User: The target is an SRPBCC domain-containing protein from Thalassospira, and the binder is a 78-residue minibinder.
Target sequence: MQPQPQPQQPPQKQTFRQDEKPSLTIRRRIAAPPAMVFAAWIDPQKLAQWWGPHECQTLDATIDARVGGTFRIRFKEPGPDGEIHDVSGTYDAVEFDQKLSFSWQWITMPERKSHVTLTLAPDDNGKATILVLHHEQFADEAARDGHNGGWNSALDKLETLFAAAS
Starting binder: MTVYERIKKELKKATPEQRKRFLRAVKLMLLFGKANPELLELYLRMALSGEPMFFSTSGYEPDPEATKEAKKILKEFE

The predicted pose of the binder on its target:
Amino acid sequence: MQPQPQPQQPPQKQTFRQDEKPSLTIRRRIAAPPAMVFAAWIDPQKLAQWWGPHECQTLDATIDARVGGTFRIRFKEPGPDGEIHDVSGTYDAVEFDQKLSFSWQWITMPERKSHVTLTLAPDDNGKATILVLHHEQFADEAARDGHNGGWNSALDKLETLFAAAS
Amino acid sequence: MTVYERIKKELKKATPEQRKRFLRAVKLMLLFGKANPELLELYLRMALSGEPMFFSTSGYEPDPEATKEAKKILKEFE
């Protein structure tokens, strides 16, 4: 069952086991071919149109989408006191139109490295994409839950971007 | 103990920086009309943990009691 773009459910509370770090998985259907969705993740100008939750604005994005390449994206919360977020990582898989995987760390907490795997599969004879995002190795449940909110908000914007372009 | 009493207790123990980070999130909740007890608890946990606090209210319904209590928290701790 595809997730709904309408109000996201709060993440389920999960008891943390020793040796098991929290993770999340989000599945979305995007009304665009995998090549277009993939480009929205690796082209800085396209990424800037949807990155970050709600009213965040991308300040700059540098993306070198190859194995061993890095990315750095800075984005700002709304308002004059809006916090500036600075996230970076290194790609360990780049399969054009199909898969990205990369490390994930914030400049303010570089010791809290986590990992994202994004997969794209064609749907509707290649006219749509089933996007699956798996983010793992969070330091604690608060980090997982906060990122779950942020990713769902950003992916709502990604869905709208392609719906508006049609 | 209510969720709001628990929040105030934790804020009294928090560092000035943790307190500032949480209060900023409370201001955004009030600005967008989205204060909710579960959202307040999430952002308290994030402020105390040191994680980046990028703001999102998706999936949370506004709560009039939470709105009143959030204003009280700002007045007391700001």
Everything said here about binding, structures and outcomes alike, is computed by structure prediction, not measured. The first step makes two mutations in the binder's helix 2, R24F and F32I. How does the pair fare?

Reply: Predicted affinity stays about the same, so neither mutation is kept. In the starting design, the binder's Arg24 forms a salt bridge with the target's Glu83 and its side chain hydrogen-bonds to the backbone of Asp81. Phe24 gives up both and lies against Glu77, Asp81 and Gly82 instead. The binder's Phe32 rests on the target's Pro78, whereas Ile32 finds no lasting contact. Perhaps the new Phe24 contacts offset what is lost, but the two changes can't be separated.

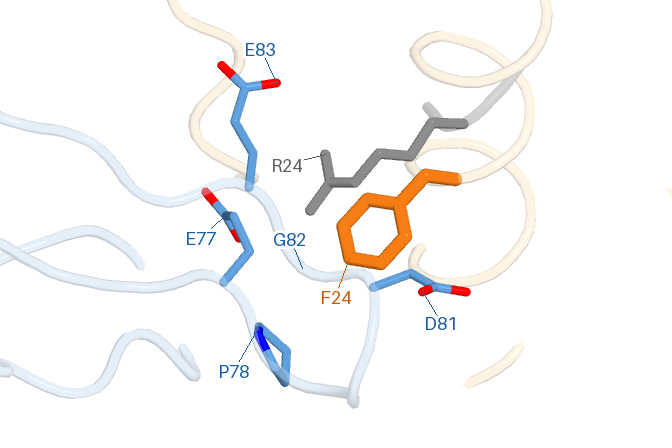
R24F on the binder, with the old side chain in gray, the new one in orange and the target's Glu77, Asp81, Gly82 and Glu83 among the residues in blue. Each close-up shows one of several predicted models, with close polar atoms joined by dashes; the discussion ignores those that don't recur across predictions.

User: The next step starts again from the original design: F32M in helix 2 and F54P in the loop after helix 3. What happens?

Reply: This version is predicted to bind far more tightly, and it becomes the running best. Phe54 sits among the target's Pro53, His85, Trp106, His147 and Gly150. Pro54 keeps the first three and adds Phe75 and Glu77, while the neighboring Pro52 now touches Met109 and makes a backbone hydrogen bond to His85. Met32 shifts from Pro78 to Glu55. A compact, nonpolar proline probably suits this partly aromatic pocket, though F32M may share the credit.

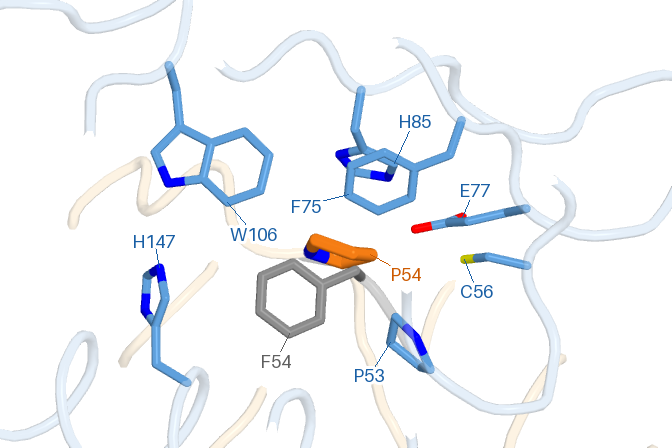
F54P in the binder's loop, beside the target's Phe75, Glu77, His85 and Trp106.

User: With Pro54 in place, the same loop is changed again: G50F and P54H. Does it help?

Reply: No, predicted affinity drops sharply, and the running best stands. Before the change, Gly50 makes only slight contact with the target's Met109, while Pro54 nestles among Pro53, Phe75, Glu77, His85 and Trp106. Afterward the model can't place the binder reliably, so no new contacts can be read. A bulky Phe50 or a more polar His54 could each be at fault; the pair doesn't say which.

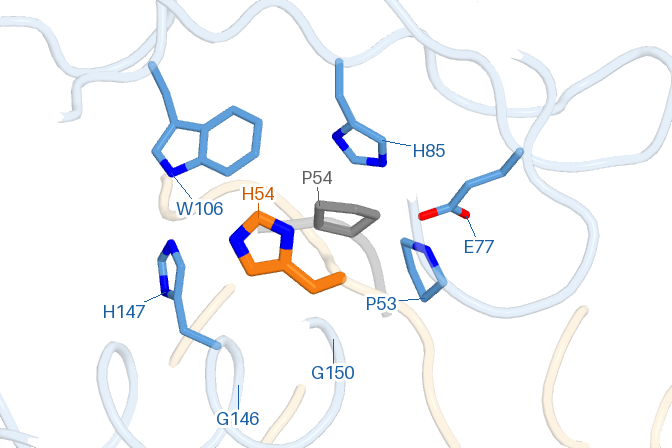
P54H in the binder's loop, near the target's Pro53, His85, Trp106 and His147.

User: Now L42I in helix 3, together with E51H at the start of the loop. Where does that lead?

Reply: To a much weaker predicted binder, so both mutations are dropped. Leu42 sits against the target's Ala142 and Asp145. Glu51 forms a salt bridge with Arg112 and touches Ala143, despite lying near the like-charged Asp140. The altered binder has no dependable predicted position. Losing the negative charge that pairs with Arg112 is a likely cost of E51H, but L42I changes at the same time and its share is unknown.

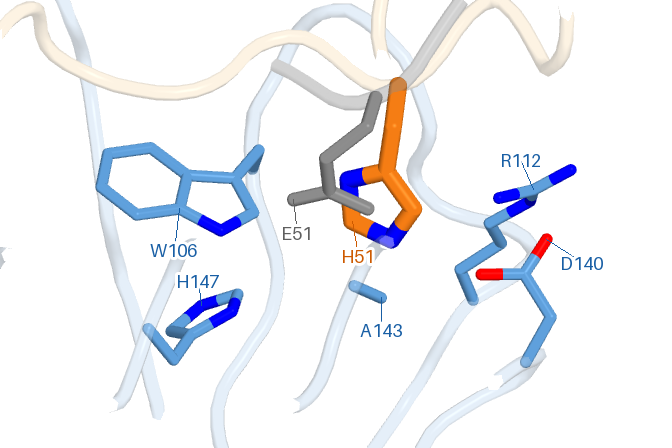
E51H on the binder, facing the target's Arg112, Asp140 and Ala143.

User: The next step is a single small mutation, T57S, further along the loop. Does it matter?

Reply: It does: the binder is predicted to bind more tightly, and Ser57 joins the running best. Thr57 already makes a backbone hydrogen bond and a second hydrogen bond to the target's Glu55, and Ser57 keeps both. Elsewhere the changes are mixed. Phe55 gains contact with Glu55, and Arg24 regains its hydrogen bond to Asp81's backbone but loses its salt bridge with Glu83. The contacts don't clearly account for the gain, although it belongs to T57S alone.

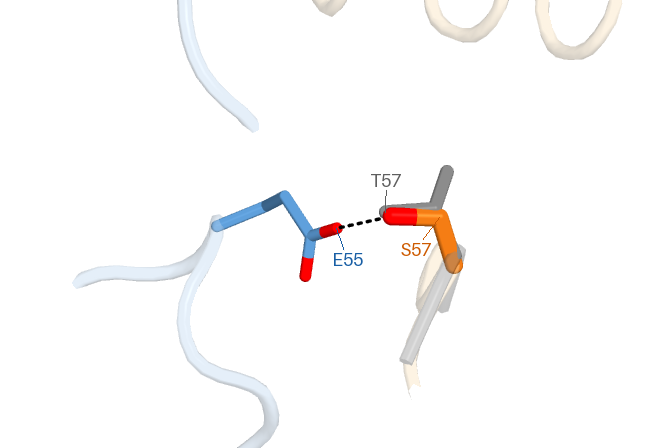
T57S on the binder, next to the target's Glu55.

User: Two more loop mutations follow, G50N and S56F. What is the result?

Reply: Predicted affinity increases, and both are carried forward. Ser56 touches the target's Pro53, and its side chain hydrogen-bonds to the backbone of Gly149. Phe56 loses that bond but spreads over Pro53, Gly146, Gly149 and Gly150. Asn50, like Gly50, only grazes Met109. The larger nonpolar surface of Phe56 is a plausible source of the gain, though G50N can't be ruled out as a contributor.

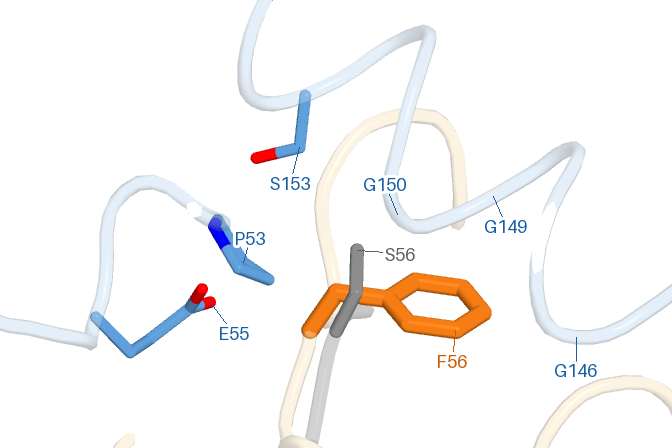
S56F in the binder's loop, over the target's Pro53, Gly146, Gly149 and Gly150.

User: Next come F55M and S57N, on either side of the new Phe56. Do they improve it?

Reply: They are predicted to weaken binding greatly, so the running best keeps Phe55 and Ser57. Phe55 lies against the target's Glu55 and Glu77 and makes a backbone hydrogen bond to Glu77; Met55 retains only the bond. Ser57's two hydrogen bonds to Glu55 vanish, and Asn57 leans on His54 instead. The loss probably reflects this thinner contact with Glu55, but the step doesn't divide the blame.

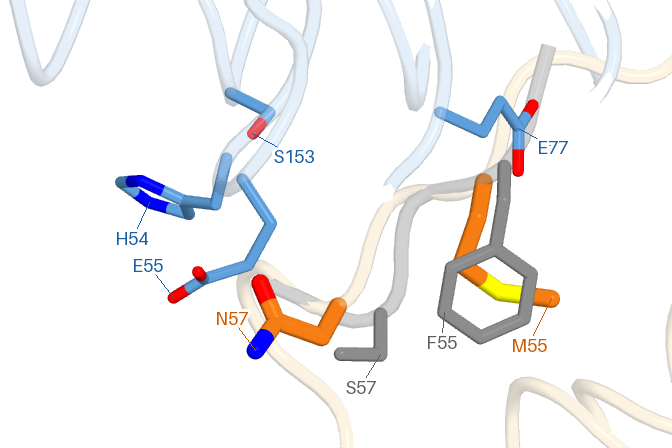
F55M and S57N on the binder, around the target's His54, Glu55 and Glu77.

User: What about F56D with S58A?

Reply: Predicted affinity decreases, though less drastically than in the previous step, and neither mutation is kept. Phe56 covers Pro53 and three glycines of the target. Asp56 holds on to Pro53 and gains a hydrogen bond to Ser153, but brings its negative charge close to Glu55. Ala58 can't reproduce Ser58's side-chain hydrogen bond to Ser153. Lost nonpolar contact and charge repulsion at position 56 are likely contributors, with S58A possibly adding to them.

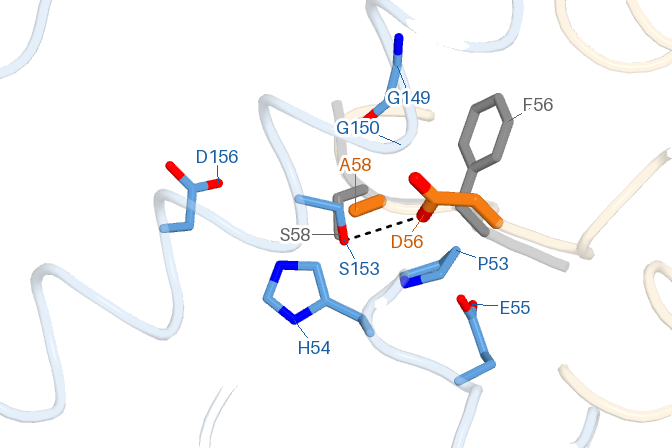
F56D and S58A on the binder, near the target's Pro53, Glu55, Gly149 and Ser153.

User: Then a lone mutation in helix 3, E41D. Any effect?

Reply: Essentially none: the prediction is level with the running best, which stays unchanged. Neither Glu41 nor Asp41 has a lasting contact with the target. The two side chains also carry the same charge, so a neutral result is unsurprising.

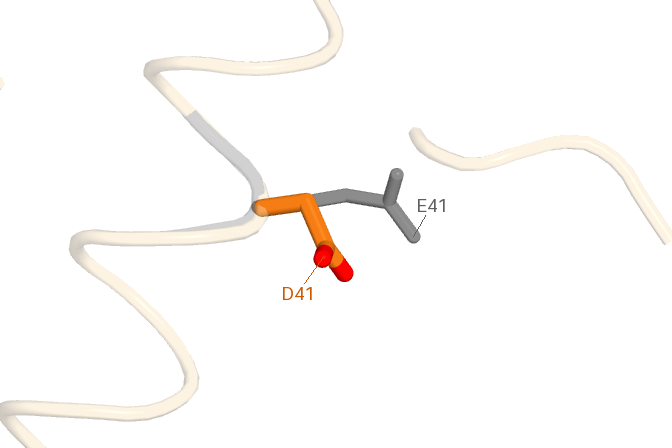
E41D in the binder's helix 3, with no target residue near enough to be drawn.

User: The next step introduces two lysines, M32K and F56K. How does the target take them?

Reply: Poorly, by a wide margin: the binder is predicted to bind much more weakly, and both lysines are rejected. Met32 touches the target's Glu55, and Phe56 covers Pro53, Gly146, Gly149 and Gly150. With the lysines, the predicted placement is too uncertain to interpret. A charged side chain probably suits the nonpolar setting of Phe56 badly, as with Asp56, but M32K could also be responsible.

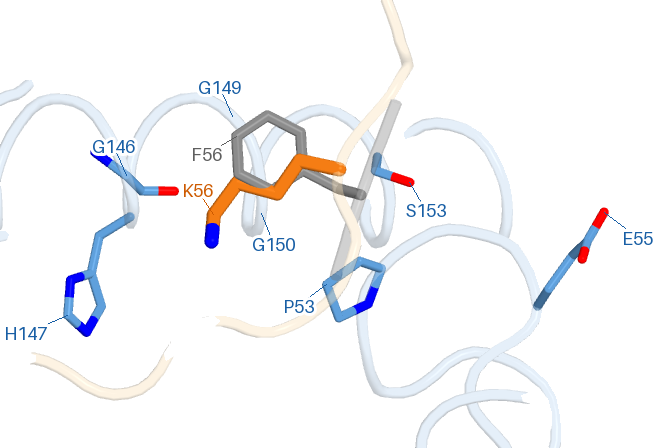
F56K in the binder's loop, by the target's Pro53, Gly146, Gly149 and Gly150.

User: Back in the helices, R24Y is paired with L42D. What comes of it?

Reply: Another large predicted loss, so Arg24 and Leu42 remain. By now Arg24 has only faint contact with the target's Glu77 and Glu83, while Leu42 rests on Asp145 and Gly146. The new binder can't be positioned with any certainty. Asp42 would put a negative charge where Leu42 meets the negative Asp145, a probable source of repulsion, but the effect of R24Y is unresolved.

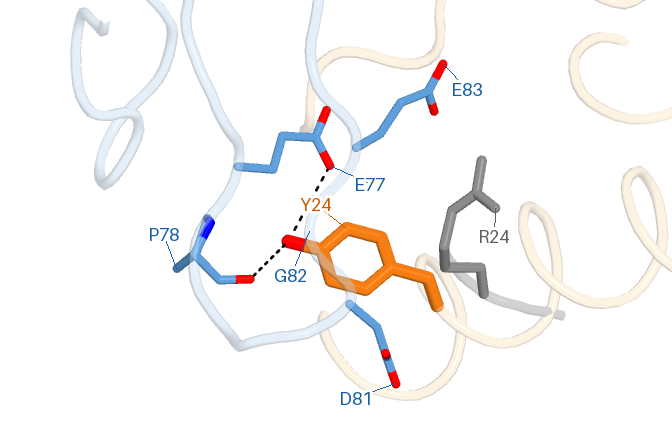
R24Y in the binder's helix 2, near the target's Glu77, Asp81 and Glu83.

User: Position 24 changes again, this time as R24N, alongside M53N in the loop. Is that any different?

Reply: Yes, this pair is predicted to bind more tightly and becomes part of the running best. The contacts offer little explanation. Arg24 is only loosely placed beside the target's Glu77 and Glu83, and Asn24 has no steady contact at all. Met53 grazes Glu77 and His85; Asn53 does much the same and also reaches Glu83. Which mutation brings the gain remains open.

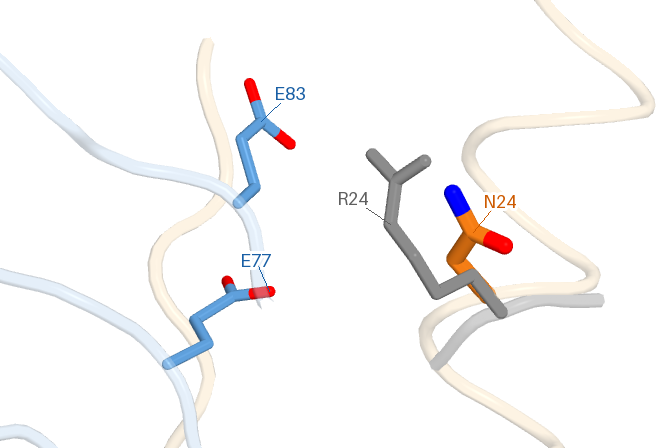
R24N in the binder's helix 2, near the target's Glu77 and Glu83.

User: Now L42I returns, combined with P54V. Does the pairing work?

Reply: It doesn't; predicted affinity falls steeply and the running best is untouched. Val54 still reaches the target's Phe75, His85 and Trp106, and even adds Pro53. Ile42, however, loses Leu42's contacts with Asp145 and Gly146. Pro52 also slips off Met109, and Phe55 off Glu55. The missing helix contact may matter most, but P54V isn't cleared by keeping its neighbors.

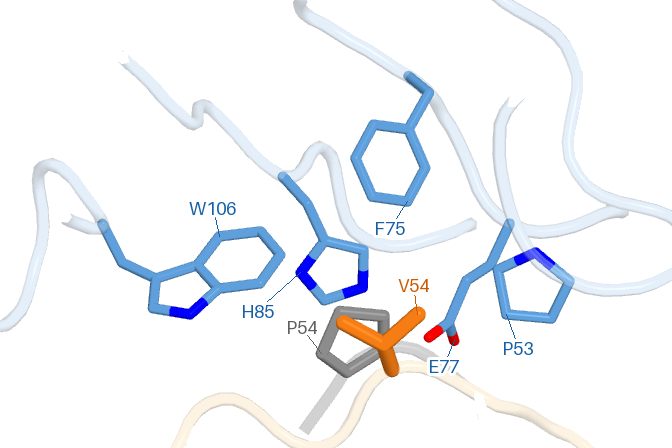
P54V in the binder's loop, among the target's Phe75, His85 and Trp106.

User: Next are N50Q and S57H, both in the loop. Better or worse?

Reply: Much worse, according to the prediction, so Asn50 and Ser57 stay. Gln50 makes firmer contact with the target's Met109 than Asn50 does. His57 keeps one hydrogen bond to Glu55 but loses the backbone one. Farther off, Leu28 loses Pro78 and Phe55 loses Glu55. The bulkier His57 may disturb this part of the loop, though N50Q is an equally untested suspect.

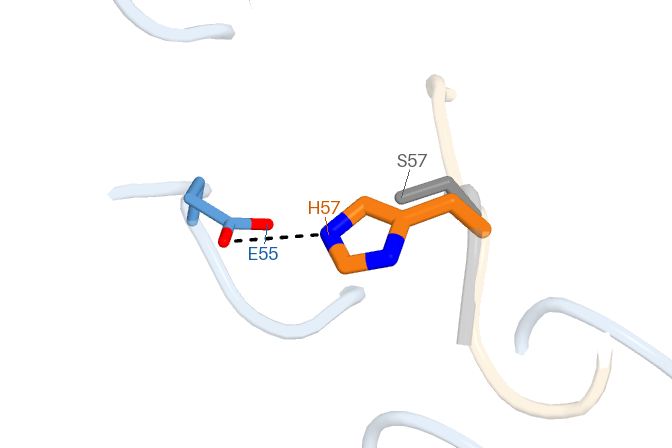
S57H on the binder, beside the target's Glu55.

User: What do P52W and F56S do?

Reply: Together they are predicted to weaken binding severely, and neither is adopted. Pro52 sits against the target's Trp106 and Met109; Trp52 turns to Glu83 and His85, with a hydrogen bond to Glu83. Ser56 keeps Pro53 but none of the glycines that Phe56 covers. Asn53 gains a hydrogen bond to His147, which evidently doesn't compensate. Reduced nonpolar contact at position 56 is one likely cause, with the displaced position 52 another.

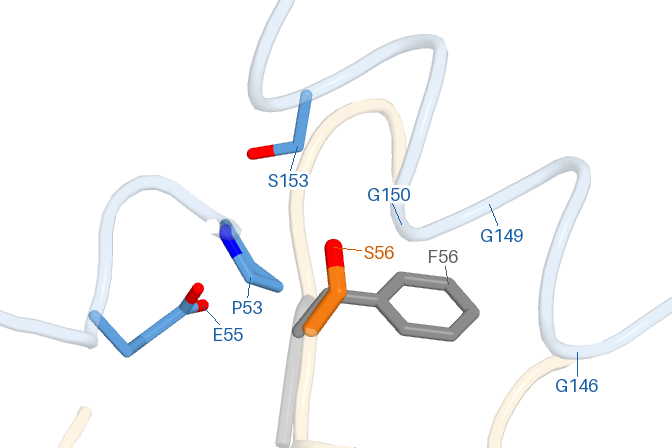
F56S in the binder's loop, near the target's Pro53, Gly146, Gly149 and Gly150.

User: Position 52 is tried once more, as P52T, with F55M. And this time?

Reply: Predicted affinity again drops by a large amount, leaving the running best in place. Thr52 gains a hydrogen bond to the target's Thr108 and keeps Met109, but loses Trp106. Met55 gives up Phe55's contacts with Glu55 and Glu77, including the backbone bond, and just brushes Pro53. Ser57 loses both of its bonds to Glu55 as well. The loop's hold seems to loosen broadly, so no single culprit emerges.

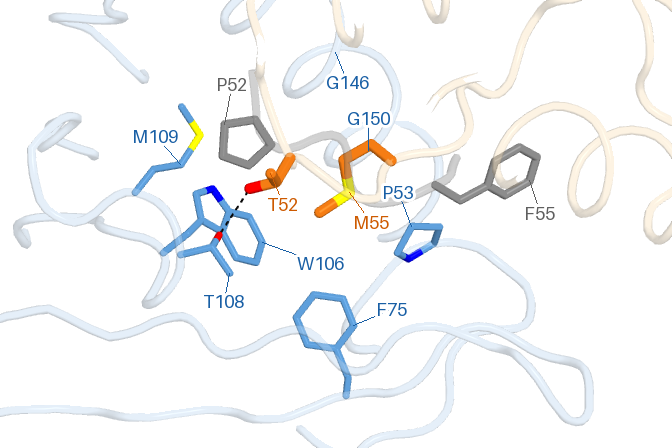
P52T and F55M, with the old binder laid onto the new pose, near the target's Pro53, Trp106, Thr108 and Met109.

User: And R45Q, alone in helix 3?

Reply: This single mutation is predicted to weaken binding greatly, so Arg45 stays. Arg45 lies against the target's Ala142 and forms a salt bridge with Asp145. Gln45 only skims Ala142 and, being uncharged, can't replace the salt bridge. That lost charge pairing is the likeliest reason, and no second mutation clouds the result.

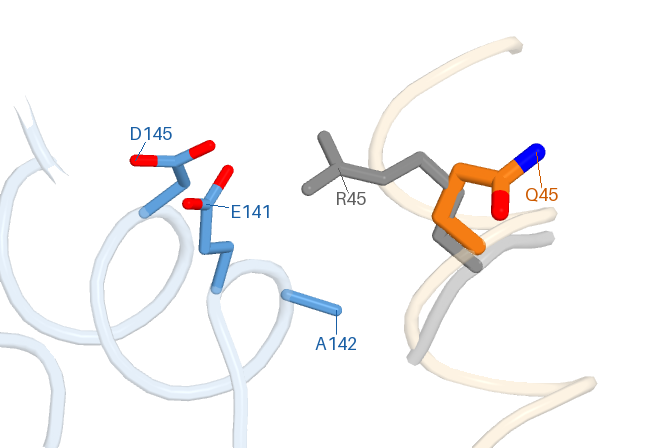
R45Q in the binder's helix 3, facing the target's Ala142 and Asp145.

User: Which design comes out on top, and what does this target want from a binder?

Reply: The overall best is the version reached with R24N and M53N. It also carries F32M, G50N, F54P, S56F and T57S, and it is predicted to bind far more tightly than the starting design.
Final binder: MTVYERIKKELKKATPEQRKRFLNAVKLMLLMGKANPELLELYLRMALSNEPNPFFSSGYEPDPEATKEAKKILKEFE

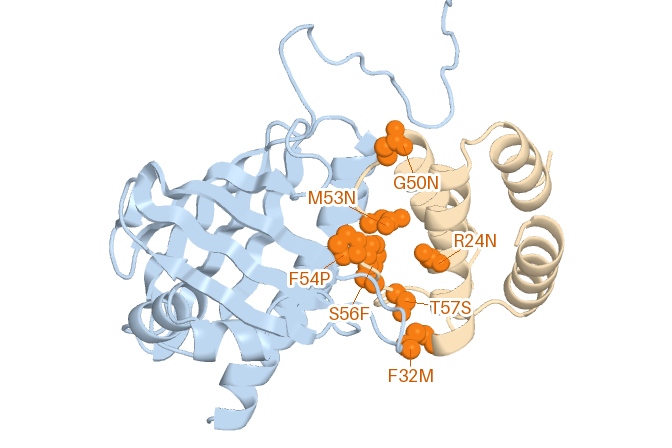
The whole final complex, with the target in pale blue, the binder in pale orange and the side chains that differ from the start as orange spheres.

The predictions favor a binder that grips with helix 3 and the loop after it. The clearest lesson is Arg45: keep a positive side chain opposite the target's Asp145. Glu51 offers the reverse pairing with Arg112, and its one replacement, His, fails in company with L42I. At position 42, keep Leu: Ile and Asp both fail, though always alongside another mutation.

In the loop, the predictions favor compact prolines at 52 and 54, near Trp106, and Phe at 55 and 56. Phe56 covers Pro53 and the nearby glycines; Asp, Lys and Ser all do worse there, again in pairs. Ser57 suits the spot beside Glu55, and its advantage over Thr is isolated. Asn and His at 57 fail only in combinations.

Positions 24 and 53 accept Asn together, without a clear contact-based reason, and E41D changes nothing. What to avoid, on these predictions, is removing Arg45's charge, placing charge at position 56, or trading away the loop's nonpolar contacts for an isolated new hydrogen bond.